# Reading a nanobody interface with nitrate reductase

The target is a nitrate reductase from Hyphomicrobiales incertae sedis, possibly a single domain of it: MGLFSLGRRREPRNAELSRRIAAEVRTLLELAEEDAVSISQIDCGDAACAGGAETIILVMRKGQRTKAAKIPKAMHLVEDGDIEAGLKVLR

The starting binder is a nanobody: QVQLVESGGGLVQAGGSLRLSCAASGSDIGNYIVGWYRQAPGKQRELVAAISHKGGTAYADSVKGRFTLSRDNAKNTVYLQMNSLKPEDTAVYYCNVFYYDVYWGQGTQVTVSS

Here is the predicted structure of the unmutated complex.
């Protein structure tokens, strides 16, 4: 049976993408276990947003003000360089 | 200077409904991304739902189909309608607003008993 090779690759779901982005954020910022990261995708409706959406990164360090970055791309279009660039202007 | 006040929390039986409100003052939040987050004991604060100034929404997978976020700019308020509540929805619920800075409310407790 040739079915052993028929596994389908499917596009990552937003939950998978958000976990990957969050892990990269944690690594780049050297976040402690108690620190929180929130990754969300919000439809933007603006032609400037690649994929019709923007990705929002929140970084919640204990005892510090929550800082945020916006990437004007849907999560599936976000590359490591976008994350690095967003974190350099994290506000 | 945005001040946020959450309300509408309380104790509810599983399967029940609550409507949370996030009323803003100090600035018109019509241009902000507004979000609802929750934090259960021993867990990190996590996204529940968010809405952009153009009405685009995001929902955590765990709440899709059960929670609905809406915005009333005339009242400078955002609502979270929570239906079909489950014990795992028990948490302190926080709203925030984001433009350049992030501002948080103080939170409202939601407790869902089985």
């Amino acid at each position: 049976m040739g079915l052993f090779s028929l596994g389908r690759r499917r596009e990552p779901r937003n939950a998978e993408l958000s976990r990957r982005i969050a892990a990269e954020v944690r690594t780049l910022l050297e976040l402690a276990e108690e620190d929180a990261v929130s990754i969300s995708q919000i439809d933007c409706g603006d032609a400037a947003c690649a994929g019709g959406a923007e990705t929002i990164i929140l970084v919640m360090r204990k005892g510090q003000r929550t800082k945020a970055a916006k990437i004007p791309k849907a999560m599936h279009l976000v590359e490591d360089g976008d994350i690095e660039a967003g974190l350099k202007v994290l506000r | 200077q945005v001040q946020l006040v959450e309300s509408g929390g309380g104790l509810v039986q599983a399967g029940g409904s609550l409507r949370l409100s996030c009323a803003a003052s100090g600035s018109d939040i019509g241009n902000y991304i507004v979000g609802w987050y929750r934090q259960a004991p021993g867990k990190q604060r996590e996204l529940v739902a968010a809405i952009s100034h153009k009405g685009g929404t995001a929902y955590a997978d765990s709440v899709k189909g059960r929670f609905t976020l809406s915005r009333d700019n005339a009242k400078n308020t955002v609502y979270l309608q929570m239906n079909s509540l489950k014990p795992e929805d028990t948490a302190v619920y926080y709203c925030n607003v984001f433009y350049y800075d992030v501002y948080w409310g103080q939170g409202t407790q939601v407790t869902v008993s089985s």

Residues are numbered sequentially along each chain, not by an antibody scheme. All structures and binding effects here are predictions, not laboratory measurements.

The site lies across target strands bearing hydrophobic Ile42, Ile56, Leu58, Met60 and Ala68, bordered by loops with charged residues. From the binder, CDR1 Ile33 rests on Ile42 and Ile56, while CDR3 reaches Ile56, Arg65, Thr66, Ala68, Lys70 and Arg91. The binder's framework also takes part, through Tyr37, Gln44, Arg45, Leu47 and Trp104.

Each variant is built on and compared with the template, the best design so far.

## 1. Asn96→Tyr/Phe98→Ser

Computed binding goes down with this CDR3 pair. In the template, binder Phe98 lies against target Ile56, Ala68 and Lys70, while Asn96 grazes target Leu58. The variant has no reliable pose, but serine plausibly leaves that largely nonpolar patch uncovered.

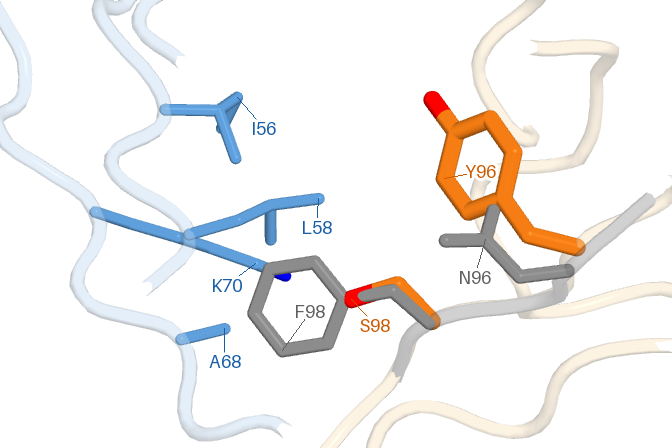
Asn96→Tyr/Phe98→Ser, with old side chains gray, new ones orange, and target Ile56, Leu58, Ala68 and Lys70 blue. Only one of the repeated predictions is pictured each time, with dashes for its possible hydrogen bonds; the description keeps to bonds found in a majority of the models.

## 2. Ser52→Asp/Ala58→Val

These CDR2 mutations send computed binding sharply down. Both original residues lightly touch target Ile42, and Ser52 also brushes target Asp43. With no dependable pose, repulsion between the aspartates and crowding by valine remain guesses.

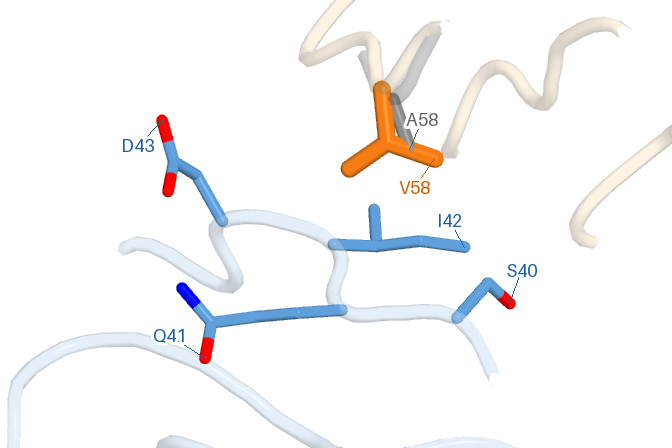
Ala58→Val, laid onto the template's pose, near target Gln41 and Ile42.

## 3. Asp101→Gln/Val102→Leu

Computed binding goes far down. Binder Asp101 forms a salt bridge with target Arg65, and Val102 sits against target Thr66. Glutamine removes the charge and leucine adds bulk; either could matter, since the variant cannot be placed with confidence.

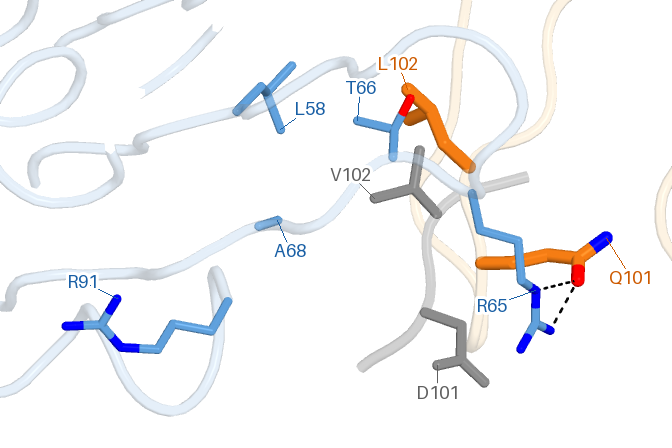
Asp101→Gln/Val102→Leu beside target Arg65 and Thr66.

## 4. Tyr100→Gln/Val102→Gln

With two glutamines, computed binding goes steeply down. The template packs Tyr100 against target Arg91 and Val102 against target Thr66. The new contacts are uncertain, though flexible, polar glutamine may be a poor substitute for compact valine.

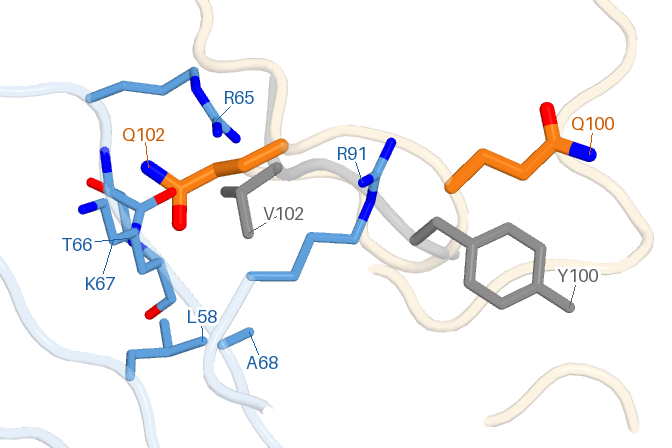
Tyr100→Gln/Val102→Gln, overlaid on the template's pose, with target Thr66 and Arg91.

## 5. Ile33→Leu/Tyr100→Asp

This pair takes computed binding a long way down, leaving no trustworthy pose. Leucine is as hydrophobic as Ile33 but branches differently, which could spoil the fit against target Ile42 and Ile56. The simultaneous loss of the ring beside target Arg91 prevents a clean reading.

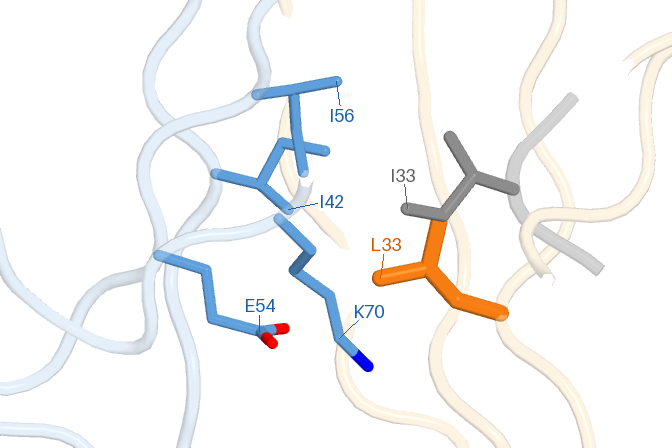
Ile33→Leu next to target Ile42 and Ile56.

## 6. Ile33→Phe/Gly56→Asn

Computed binding goes down heavily. An aromatic ring may be too bulky where Ile33 meets target Ile42 and Ile56. Asparagine also adds a side chain where CDR2 Gly56 skims target Ile42 and Asp43. No reliable structure distinguishes these explanations.

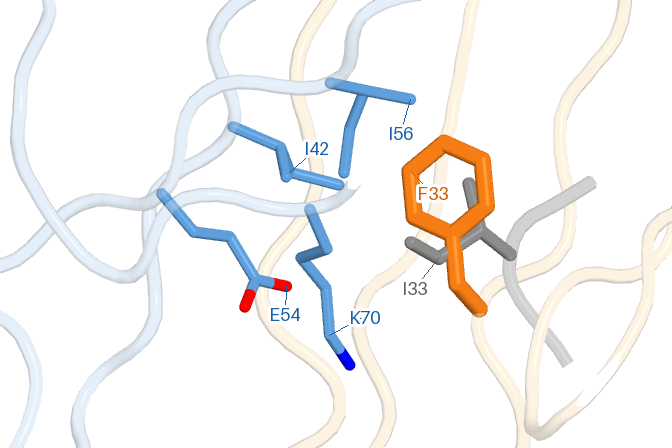
Ile33→Phe with target Ile42 and Ile56.

## 7. Tyr100→Glu/Asp101→Thr

Computed binding goes up, and this variant becomes the template. Binder Glu100 has no persistent contact where tyrosine leaned on target Arg91, and Thr101 only brushes target Arg65, giving up the salt bridge. Binder Ile33 also loses its packing against target Ile42.

These contacts do not explain the gain. They do suggest that the ring and salt bridge are dispensable, which shifts suspicion in variants 3 to 5 toward the mutations at 102 and 33.

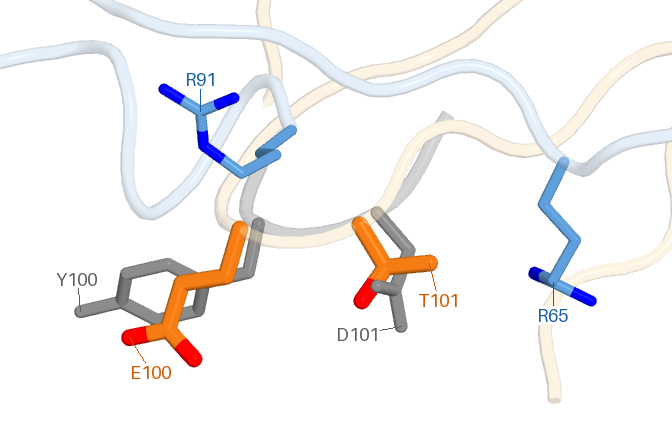
Tyr100→Glu/Asp101→Thr with target Arg65 and Arg91.

## 8. Gly56→Ile/Thr57→Tyr

Against the new template, computed binding goes down. The binder's new Ile56 packs against target Asp43, but Tyr57 loses threonine's light contact with target residues 41 to 43. The pose shifts, and framework Gln44 loses its hydrogen bonds to the backbone of target Glu33 and Asp35, along with its contact with Ala36. A local gain appears to cost a distant anchor.

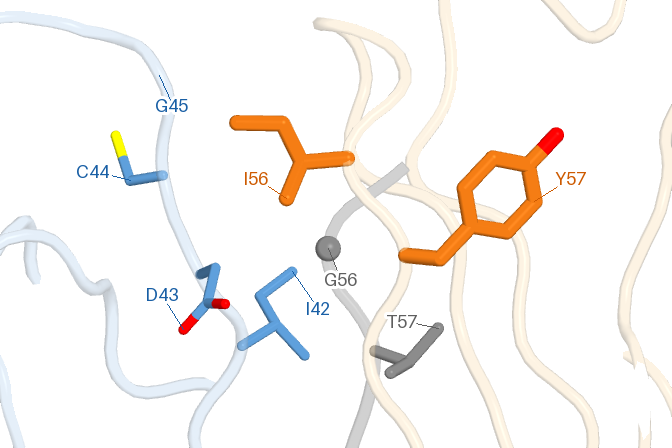
Gly56→Ile/Thr57→Tyr near target Ile42 and Asp43.

## 9. Thr57→Ile/Val102→Ser

Here computed binding goes sharply down, with no convincing pose. Binder Thr57 makes only glancing contacts, whereas Val102 packs against target Thr66. Serine offers less nonpolar surface there, a plausible cause, although Ile57 may contribute.

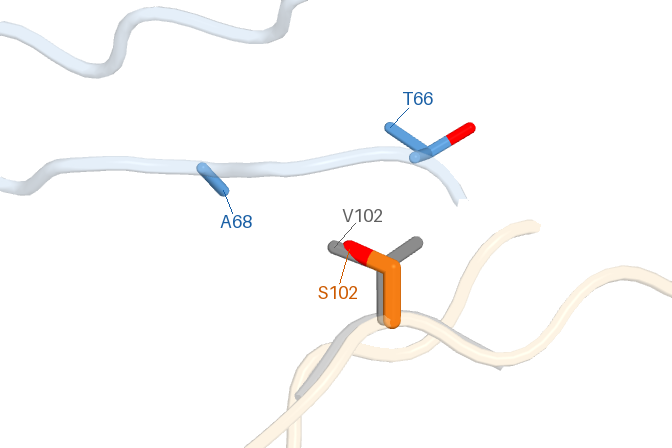
Val102→Ser, placed on the template's pose, by target Thr66 and Ala68.

## 10. Ile33→Trp/Phe98→Ile

Computed binding goes far down. Binder Trp33 keeps target Ile56 and reaches Ile42. Binder Ile98 keeps target Ala68 and trades Ile56 for Lys70, while framework Tyr37 gains target Ser38. The contacts do not account for the loss, a reminder that touching more of the target need not mean fitting it better.

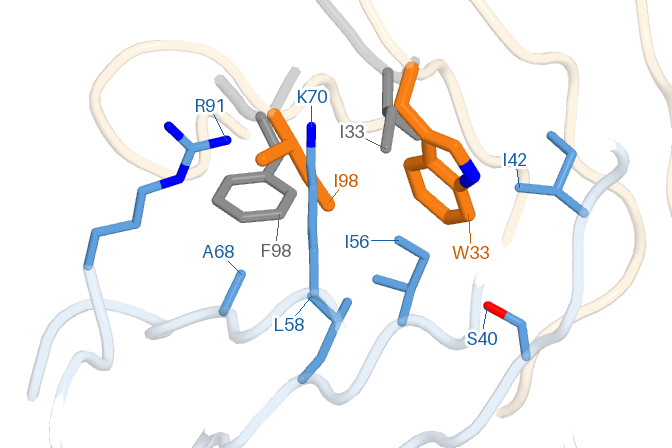
Ile33→Trp/Phe98→Ile among target Ile42, Ile56, Ala68 and Lys70.

## 11. Gly56→Leu/Ala58→Ser

These mutations bring computed binding steeply down. In this template Ala58 rests on target Ile42, and Gly56 passes close to target Ile42 and Asp43. The variant's placement is unresolved, but both residues grow where there may be little room.

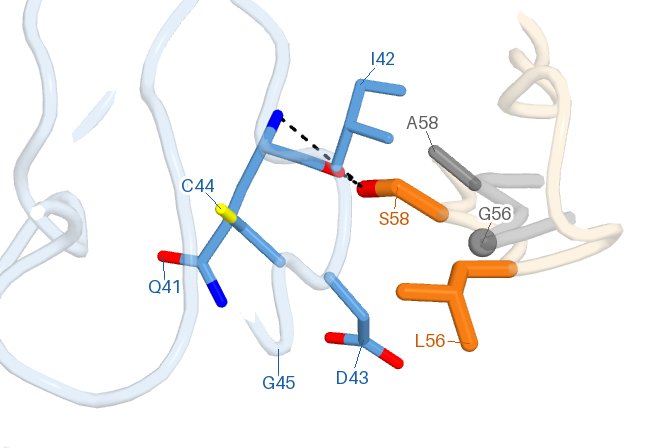
Gly56→Leu/Ala58→Ser alongside target Ile42 and Asp43.

## 12. Ser52→Ile/Gly56→Met

Computed binding goes down by a wide margin. Two small residues bordering target Ile42 and Asp43 become large and hydrophobic. They could crowd the strand or shield the aspartate from water, though no firm pose confirms either.

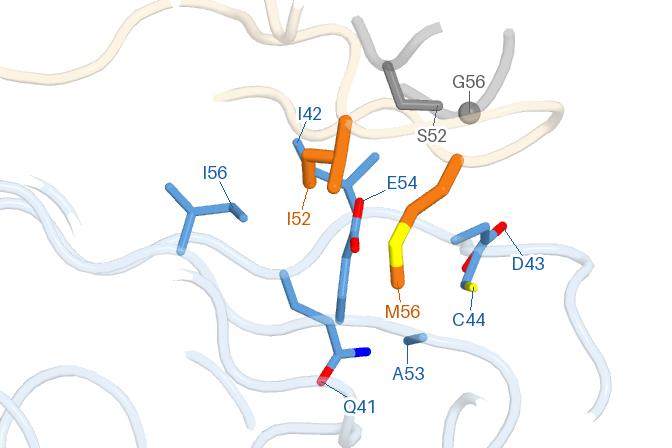
Ser52→Ile/Gly56→Met, superimposed on the template's pose, with target Ile42 and Asp43.

## 13. Lys54→Arg/Gly56→Val

This pair drives computed binding far down, and the pose is uncertain. Binder Lys54 forms a salt bridge with target Asp46, which arginine could in principle preserve. Valine near target Ile42 and Asp43 is the likelier problem, since every replacement of Gly56 accompanies a loss.

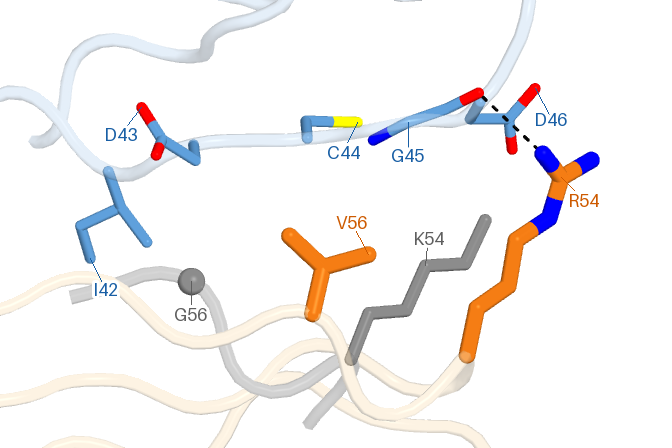
Lys54→Arg/Gly56→Val near target Ile42, Asp43 and Asp46.

## 14. Ala58→Gln/Asn96→Ile

Computed binding goes markedly down, with no credible pose. Glutamine may be too long for the spot where alanine's methyl meets target Ile42. Binder Asn96 only grazes target Leu58, and the effect of isoleucine there cannot be separated.

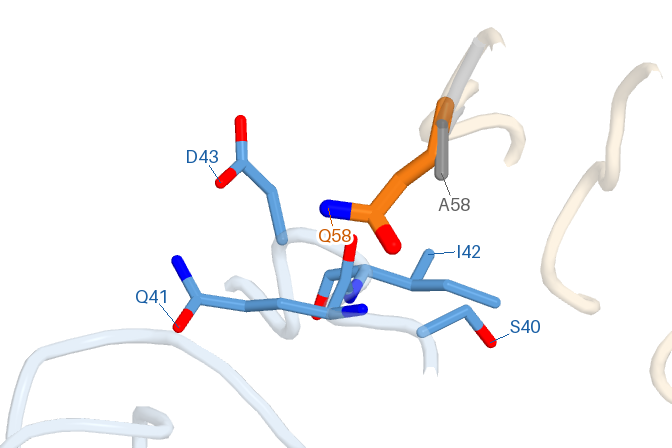
Ala58→Gln, laid over the template's pose, beside target Gln41 and Ile42.

## 15. Phe98→Leu/Val102→Thr

With these CDR3 mutations, computed binding goes sharply down. Leucine replaces the ring covering target Ile56 and Ala68. Threonine keeps valine's shape but swaps a methyl for a hydroxyl beside target Thr66, hinting that nonpolar character matters there. The new contacts cannot be established.

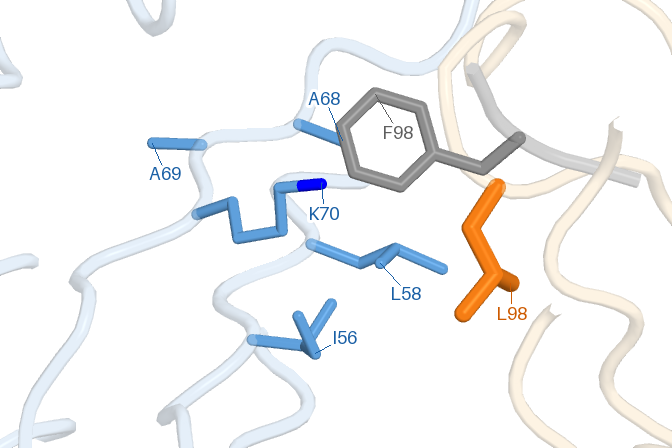
Phe98→Leu, set onto the template's pose, with target Ile56 and Ala68.

## 16. Ile33→Arg/Ser52→Ala

Computed binding goes a long way down. Arginine brings a charge to the position that packs against hydrophobic target Ile56, and alanine removes a hydroxyl near target Asp43. Both could be costly, but there is no dependable pose to inspect.

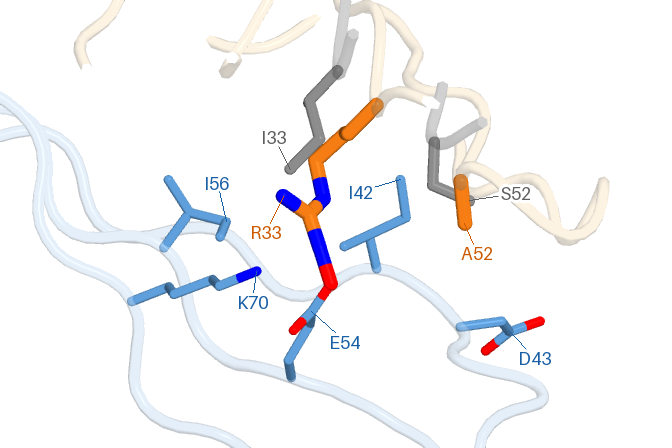
Ile33→Arg/Ser52→Ala with target Ile42, Asp43 and Ile56.

## 17. Ser52→Asn/Phe98→Ile

Computed binding goes sharply up, making this the new template. Where serine made only light contact, binder Asn52 packs against target Ile42 and hydrogen-bonds to the backbone of Asp43. Binder Ile98 retains target Ala68 but gives up Ile56.

Asparagine's neutral amide plausibly reaches a backbone group that serine cannot. Phe98→Ile also appears in variant 10, so its partner mutation evidently matters, but neither change is tested alone.

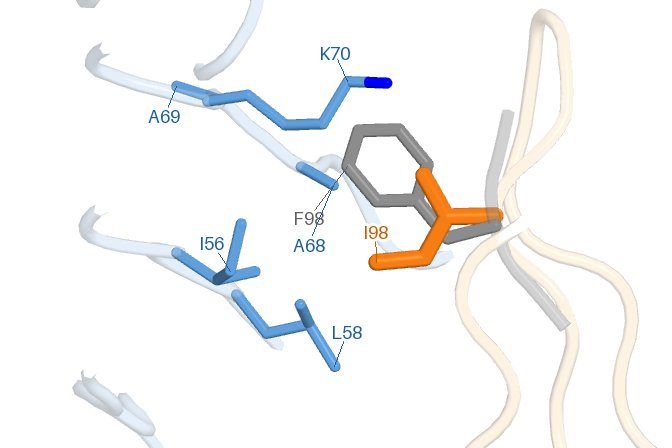
Phe98→Ile beside target Ile56, Ala68 and Lys70.

## What the target wants from a binder

The best design carries Ser52→Asn/Phe98→Ile/Tyr100→Glu/Asp101→Thr, with a confidently modelled interface and computed binding far above the start: QVQLVESGGGLVQAGGSLRLSCAASGSDIGNYIVGWYRQAPGKQRELVAAINHKGGTAYADSVKGRFTLSRDNAKNTVYLQMNSLKPEDTAVYYCNVIYETVYWGQGTQVTVSS

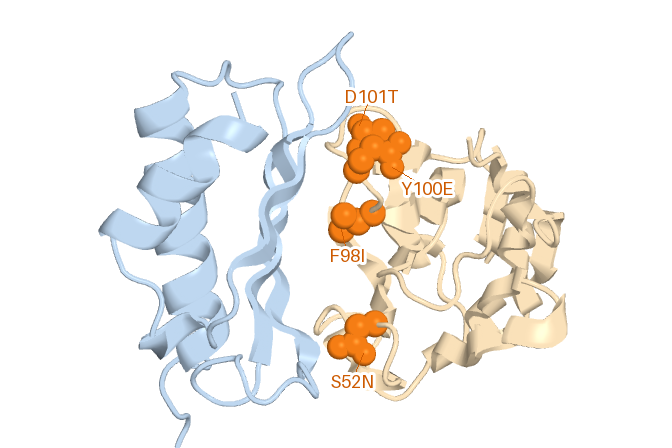
The final complex, with the target pale blue, the binder pale orange and the mutated side chains as orange spheres.

The predictions favor keeping the framework contacts, although no variant mutates those residues. Binder Gln44 hydrogen-bonds to the backbone of target Glu33, Glu34 and Asp35, and Tyr37 covers target Leu58. Binder Arg45 and Trp104 pack against target Met60, with the tryptophan also hydrogen-bonding to Thr66.

In the binder's loops, they favor modest hydrophobic side chains: Ile33 on target Ile42 and Ile56, Ile98 on target Ala68, and Val102 on target Thr66. A neutral amide at 52 suits the backbone of target Asp43. Binder positions 100 and 101 can be polar, without a ring or salt bridge.

Because mutations come in pairs, the cautions are inferences. The predictions argue against replacing binder Ile33 or Val102, enlarging Gly56 or Ala58, or gaining a local contact at the expense of Gln44's hydrogen bonds.